# Designing a minibinder against a lambda repressor-like domain

The target is a lambda repressor-like DNA-binding domain from Desulfoluna.

Target sequence: MLLSAIFVDMNTPIYDKWLNSFKKVLKAQGYGAQSKLAEKVGKTVKHISDIKVERKRASLELQEEIAKALGYTYQELIALDDPVIEKEPFPNYGQVMRLPLEERAWAIARTAAEKYGITGFMSFSGGRDAKEKPELIQRFLNGEFNEEGFYKEACLFFEAMEERIKAEFAKRGF

Starting binder: MSELEYRMKKSVFEDFHDSEEAFDKALKIADAAIERLEDNPGETVTDEIEADGRKFRLTLRLIDGKPVVDKERLN

Here is the predicted structure of the unmutated complex.
Amino acid sequence: MLLSAIFVDMNTPIYDKWLNSFKKVLKAQGYGAQSKLAEKVGKTVKHISDIKVERKRASLELQEEIAKALGYTYQELIALDDPVIEKEPFPNYGQVMRLPLEERAWAIARTAAEKYGITGFMSFSGGRDAKEKPELIQRFLNGEFNEEGFYKEACLFFEAMEERIKAEFAKRGF
Amino acid sequence: MSELEYRMKKSVFEDFHDSEEAFDKALKIADAAIERLEDNPGETVTDEIEADGRKFRLTLRLIDGKPVVDKERLN
């Protein structure tokens, strides 16, 4: 199948497109994703890490196996590196919109958290109550807003969290 | 305060940002974890925090030199 992406990004080698998309998707899947991927494709975590940092080059067969393990065809994965995705309402829009609704909600929240330097977003992710989803997630799942609206609300939440954390650190001389 | 200290403390605080009781407890947990992880960067540190009637198990690690804090609600 020929890619229809003969746009701005025609000069990026196909391998680099695959690698960029691979790193984006793996990062979006969060904690433990690298170890889970290694298990799924029968490689060590070190091998996966070496591919990420370009100490090793993944064969075409491994590229396809990794794409499948991440929930994509090979062609779908490399298409995620196209510049058009960067013009969407939030980072990784095309990739996120492919996720089932609940996974989509958490992916949007993670994207918003990263904007504010929040790396472990347990208070948003349900760390306060493992049996219940956070209120904002529930509101999204109940249809209160679309994905772009949810992203904006998540950004407000994390912005406020960042400001409170900074204020508490400042009180303590940090 | 080092970047590692700042990020570790921030990561622990993220779920307790609106509780003064939790801030002090989180600082103690973060300081202890930093001490162990500076000496043993491949180690996983596990601790528990209870505040505002909620109990969490914390798992603190360094991944690529960056702090990662996982939290599990226990009650």

All structures and binding effects described here are computed predictions, not measurements.

## Mutant 1

Problem: What do K9M in helix 1 and D70L in strand 3 do to the starting binder?

Solution: The predicted effect is negative, so the starting design stays. Both mutations trade a charge for a hydrophobic side chain. Neither design is placed reliably on the target, so contacts cannot explain the result.

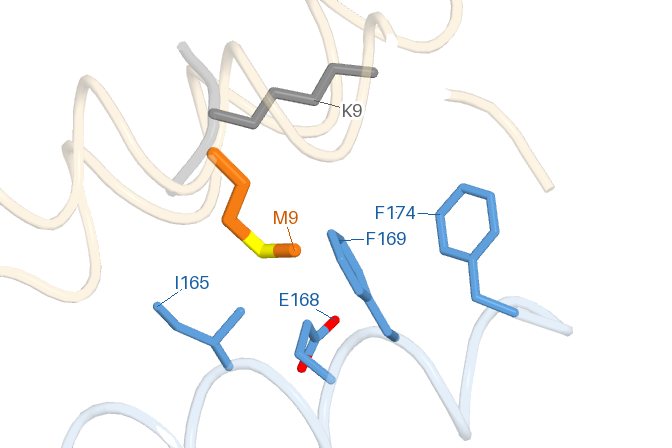
Binder K9M with target I165, E168, F169 and F174, showing the old side chain in gray, the new in orange and target residues in blue. Dashes in these pictures mark polar contacts in a single prediction; the text counts only contacts that most of the models share.

## Mutant 2

Problem: How does the starting binder fare with E14F in helix 1 and E20S in helix 2?

Solution: Computed binding goes up, making this the best design so far. The binder now adopts a definite pose, with F14 against target I118, F157, F158 and M161, while S20 only grazes target R172. An aromatic ring suits that hydrophobic patch better than a carboxylate, so E14F is the likelier cause, though it is not tested alone.

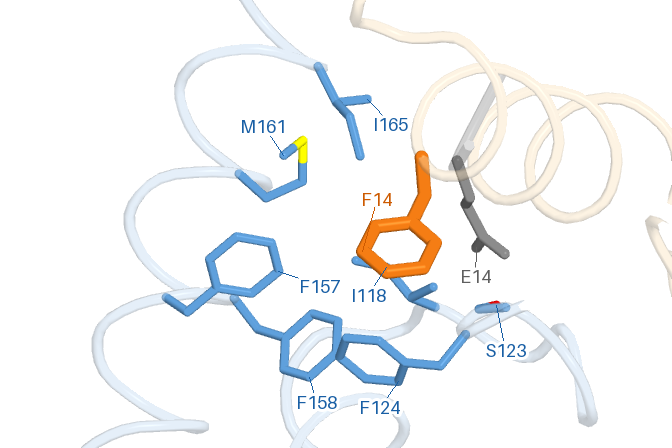
Binder E14F with target I118, F124, F157, F158 and M161.

## Mutant 3

Problem: What follows from D47S in binder strand 1 and K71M in strand 3?

Solution: Computed binding goes down sharply, and both are discarded. Beforehand, binder D47 has no stable target contact and K71 only brushes target M122. Afterward, the pose is uncertain, which such sparse contacts do not explain.

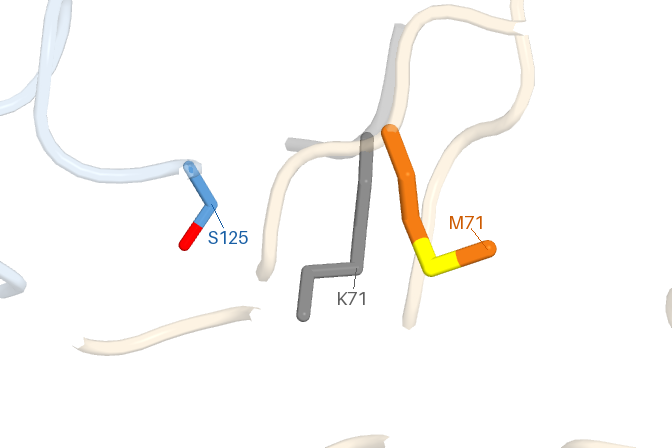
Binder K71M, laid onto the earlier pose, with target S125.

## Mutant 4

Problem: What happens with Y6F in binder helix 1 and D24S in helix 2?

Solution: The predicted effect is about neutral, and neither is kept. Binder F6 lies against target F169, as the tyrosine does, and also meets target K166, suggesting that the hydroxyl matters little. Binder position 24 skims target R172 either way. New contacts from binder D15 and R54 to target G127 bring no net benefit.

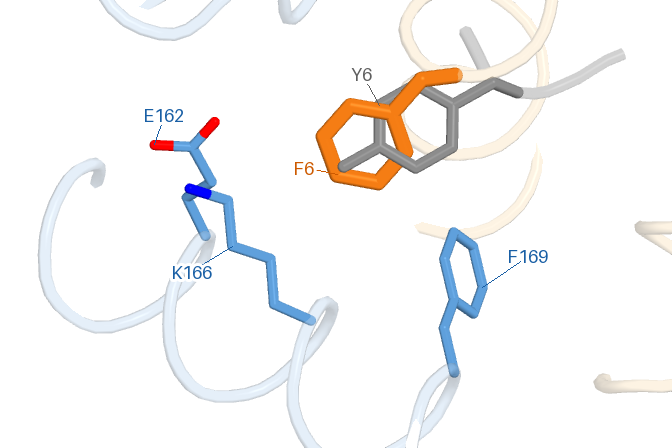
Binder Y6F with target E162, K166 and F169.

## Mutant 5

Problem: Binder helix 1 receives S11V and D15V. Which way does computed binding move?

Solution: It goes up, and both valines are carried forward. Where binder S11 only brushes target I118 and T119, V11 packs against target G120 and F121. Binder position 15 trades faint contact with target M122 and S123 for faint contact with F121.

The pose also shifts: binder H17 gains a backbone hydrogen bond to target R164, and binder V68 settles against target G120 and M122. Nonpolar side chains plausibly suit this largely hydrophobic loop.

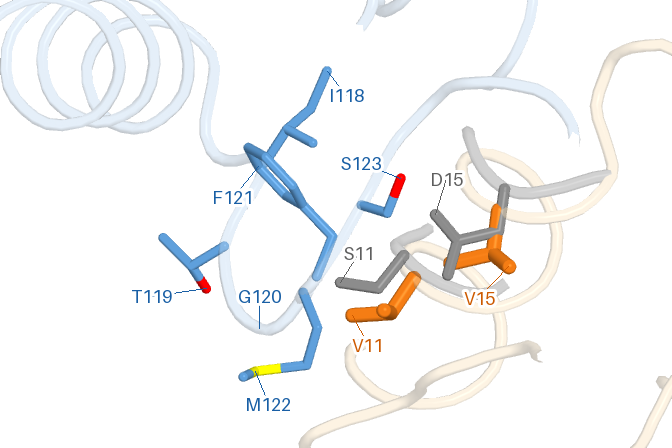
Binder S11V and D15V with the target loop from I118 to S123.

## Mutant 6

Problem: What is the effect of P67V and V69I, both in binder strand 3?

Solution: The pair is predicted to improve binding and is kept. Binder position 67 stays marginal, near target G120 and now T119, and I69 retains the backbone hydrogen bond with target G120. Elsewhere, binder V11 gains packing on target T119 and binder R73 gains packing and a salt bridge with target E132, while binder F23 loses packing on target E168. Replacing proline with strand-friendly valine may help the strand settle.

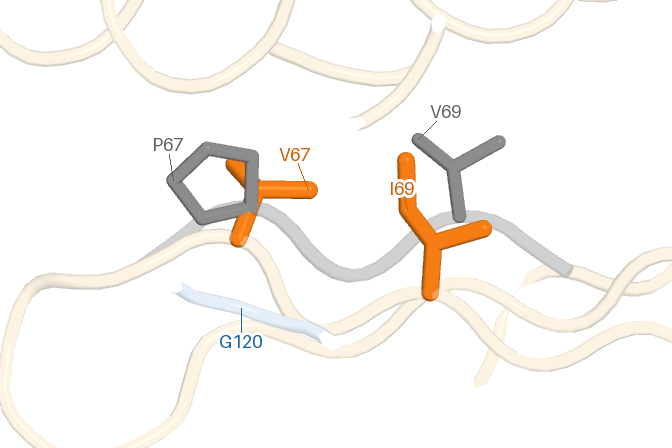
Binder V69I and P67V with target G120.

## Mutant 7

Problem: How do Y6R and K10S in binder helix 1 affect the best design so far?

Solution: The predicted effect is positive, and both are adopted. Locally, contacts are lost. Binder Y6 packs against target F169, which R6 hardly reaches. Binder K10 hydrogen-bonds to the backbone of target Y116 and G117, forms a salt bridge with E162 and lies against I165 and F169; S10 keeps only the I165 contact.

However, binder R73 gains packing and a backbone hydrogen bond with target G127. Perhaps loosening the helix here lets the strand fit better.

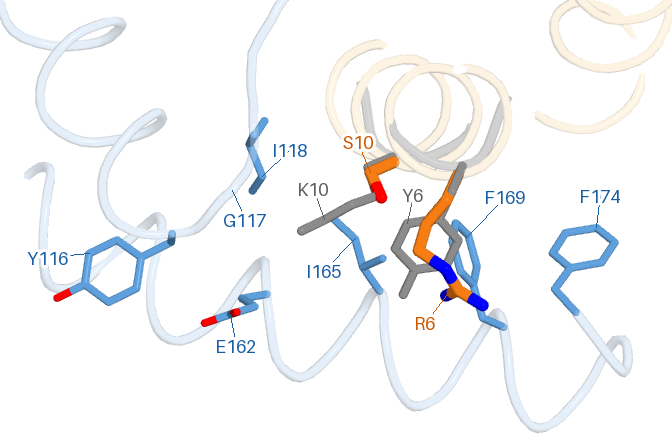
Binder K10S and Y6R with target Y116, G117, E162, I165 and F169.

## Mutant 8

Problem: What if S10K restores the lysine in binder helix 1, alongside I63K in strand 2?

Solution: The predicted effect is strongly negative, so neither stays. Binder K10 keeps serine's contact with target I165 and regains Y116, E162 and F169. Yet binder V15 and K71 lose their packing on target F124, as does binder F56 on target E132. Lysine may favor its local contacts at the expense of distant ones, but I63K could also be responsible, although that position makes no steady contact in either design.

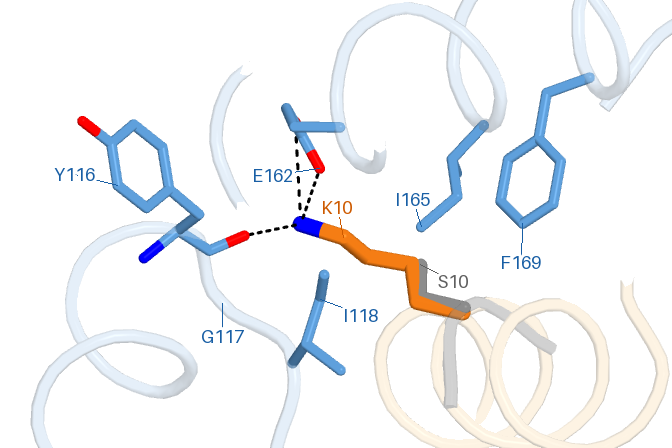
Binder S10K with target Y116, E162, I165 and F169.

## Mutant 9

Problem: What comes of H17Q in a binder loop and R73Q in strand 3?

Solution: They are predicted to impair binding greatly and are dropped. Like histidine, binder Q17 touches target M161 and hydrogen-bonds to R164, but it no longer packs on R164. Binder R73 has backbone hydrogen bonds with target S125 and G127 and a salt bridge with E132, whereas Q73 merely grazes target D129. Packing on target F124 also suffers. The positive charge may help hold the strand against this loop.

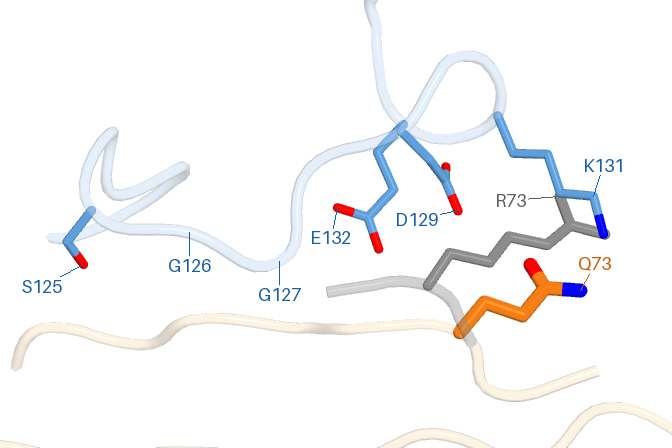
Binder R73Q with target S125, G127, D129 and E132.

## Mutant 10

Problem: How does the binder respond to K9V in helix 1 and R73Y in strand 3?

Solution: Computed binding goes down steeply, and the mutant is set aside. No reliable pose remains. Valine may be too short to replace binder K9 against target F169 and F174, and tyrosine cannot reproduce the salt bridge to target E132. Either loss could matter.

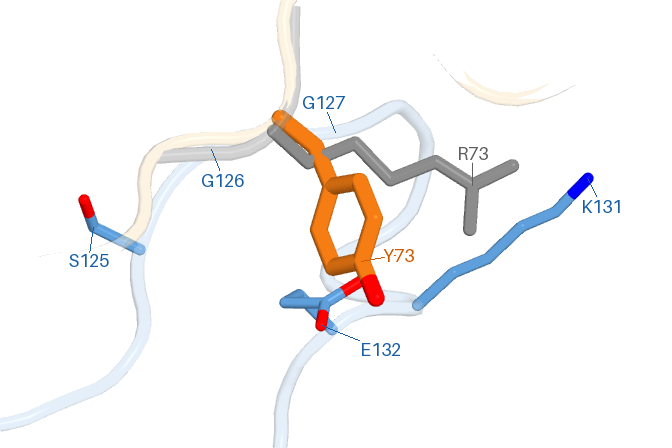
Binder R73Y, laid onto the earlier pose, with target S125, G127 and E132.

## Mutant 11

Problem: What do F14S in binder helix 1 and V67A in strand 3 bring?

Solution: The predicted effect is large and negative, and both are rejected. Binder F14 nestles among target I118, F121, F124, F157, F158 and M161, while S14 only skims I118, F121 and M161. Binder V11 also loses packing on target T119 and F121. Since binder position 67 remains peripheral, the vacated hydrophobic pocket is the likelier explanation.

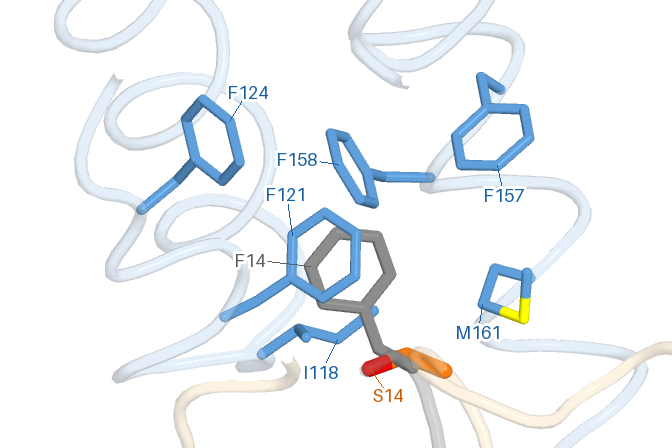
Binder F14S with target I118, F121, F124, F157, F158 and M161.

## Mutant 12

Problem: What happens when F13L in binder helix 1 accompanies R54V in strand 2?

Solution: Computed binding goes far down, leaving the best design so far unchanged. Binder F13 rests against target M161, R164, I165 and E168, while binder R54 scarcely reaches target E132. The mutant has no dependable pose. Leucine may cover the target helix less well than a broad ring, though the lost charge could contribute.

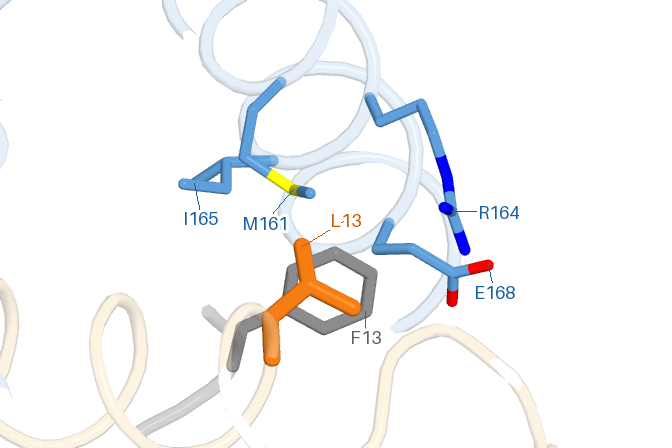
Binder F13L with target M161, R164, I165 and E168.

## Mutant 13

Problem: How do F14Y in binder helix 1 and D70F in strand 3 fare?

Solution: This pair is predicted to impair binding severely and is not kept. The binder's placement becomes uncertain. Tyrosine would bring a hydroxyl into the hydrophobic pocket around binder F14, where burial may be costly. Replacing binder D70, which lies against target M122, with a bulky ring could also disturb the strand.

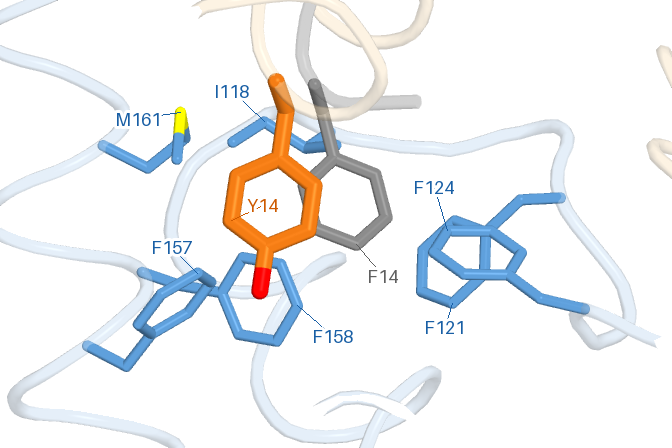
Binder F14Y, laid onto the earlier pose, with target I118, F121, F124, F157, F158 and M161.

## Mutant 14

Problem: What results from R61M in binder strand 2 and K66M in strand 3?

Solution: Computed binding goes down markedly, so both are discarded. Binder position 61 brushes target M122 either way. Binder M66 packs on target T119 and G120, where lysine only grazes T119, and binder I69 gains a backbone hydrogen bond with target M122. Losses elsewhere appear to outweigh this: binder F14 loses target F124, binder L27 loses target F174, and binder K71 loses its salt bridge with target E132.

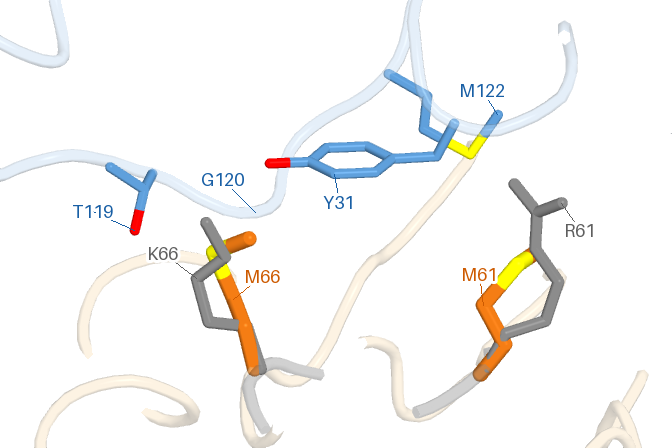
Binder K66M and R61M, with the old binder laid onto the new pose, beside target Y31, T119, G120 and M122.

## Mutant 15

Problem: What if F14W in binder helix 1 is combined with the loop mutation H17Q?

Solution: The predicted effect is strongly negative, and neither is retained. Binder W14 still meets target F124, F157, F158 and M161, but not I118 or F121, and binder Q17 again loses packing on target R164. The pose shifts, and binder V11 no longer packs on target T119, G120 or F121. The larger ring may push the helix off this loop, though H17Q may share the blame.

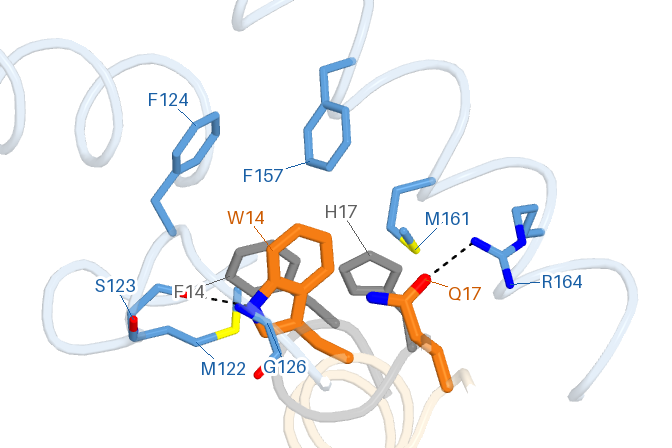
Binder F14W and H17Q with target F124, F157, M161 and R164.

## Mutant 16

Problem: What is the outcome of F56L in binder strand 2 and D70N in strand 3?

Solution: They are predicted to impair binding substantially and are dropped. Binder F56 packs on target E132, but L56 finds no steady partner. Binder D70 packs on target M122, but N70 only brushes M122 and S123. Binder V15 and K71 also lose target F124, and K71 loses its backbone hydrogen bond with target S125. Even conservative mutations seem able to unsettle this strand pairing.

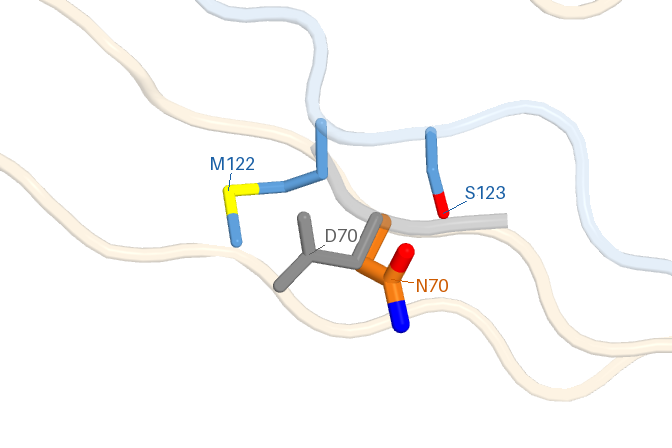
Binder D70N with target M122 and S123.

## Mutant 17

Problem: How does computed binding respond to S20D in binder helix 2 and K71Q in strand 3?

Solution: It goes down, and neither is kept. Binder S20 lightly touches target R172, whereas D20 sits near target E168, which probably repels it. Binder Q71 only skims target S123 and S125, giving up lysine's packing on F124, backbone hydrogen bond with S125 and salt bridge with E132. Binder R73 also loses its bond with target S125. Both charge changes could contribute.

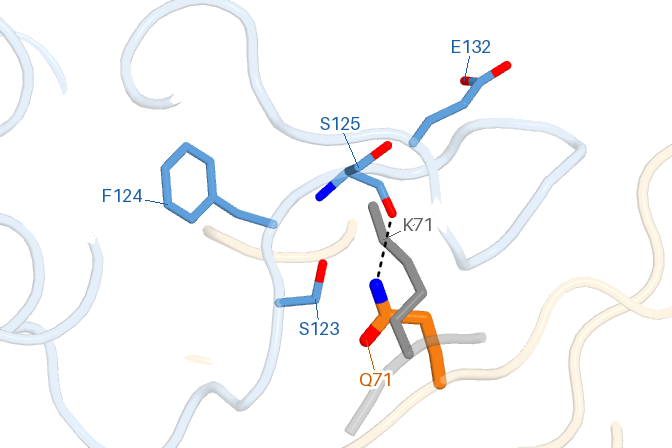
Binder K71Q with target S123, F124, S125 and E132.

## What this target wants from a binder

The overall best is mutant 7, which carries Y6R, K10S, S11V, E14F, D15V, E20S, P67V and V69I. Its predicted binding is far better than the starting design's, and its interface is modelled with confidence.

Final binder: MSELERRMKSVVFFVFHDSSEAFDKALKIADAAIERLEDNPGETVTDEIEADGRKFRLTLRLIDGKVVIDKERLN

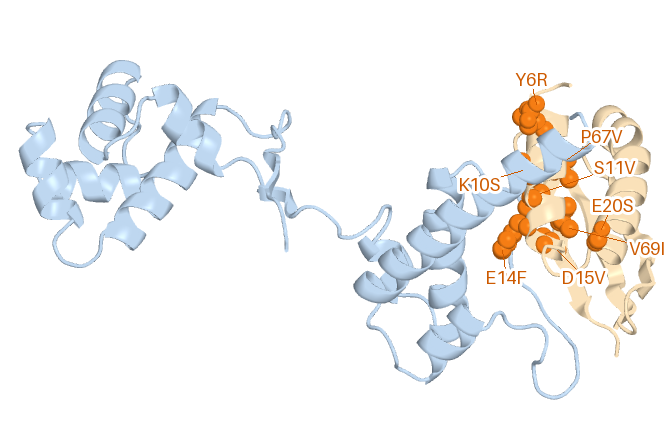
The final complex, with the target in pale blue, the binder in pale orange and side chains that differ from the start as orange spheres.

Because mutations come in pairs, individual preferences are inferences. The predictions favor a hydrophobic face on binder helix 1, centered on F14 in the pocket of target I118, F121, F124, F157, F158 and M161. Binder F13 and H17 lay rings against the target helix around M161 and R164, while the small, nonpolar V11 and V15 meet the target loop between T119 and F124. Serine appears preferable to lysine at binder position 10. At the edge, binder K9 and L27 cover target F174, and binder F23 and D24 engage target R172.

They also favor backbone pairing of binder I69, K71 and R73 with target G120, S125 and G127. Long, positive side chains at binder positions 71 and 73 form salt bridges with target E132, which binder F56 also packs against, while binder D70 rests on target M122.

The predictions argue against serine, tyrosine or tryptophan at binder position 14, leucine at 13 or 56, glutamine at 17, replacing D70, neutral residues at 71 or 73, and a negative charge at 20. They also disfavor gaining local contacts at the cost of those with target F124 and E132.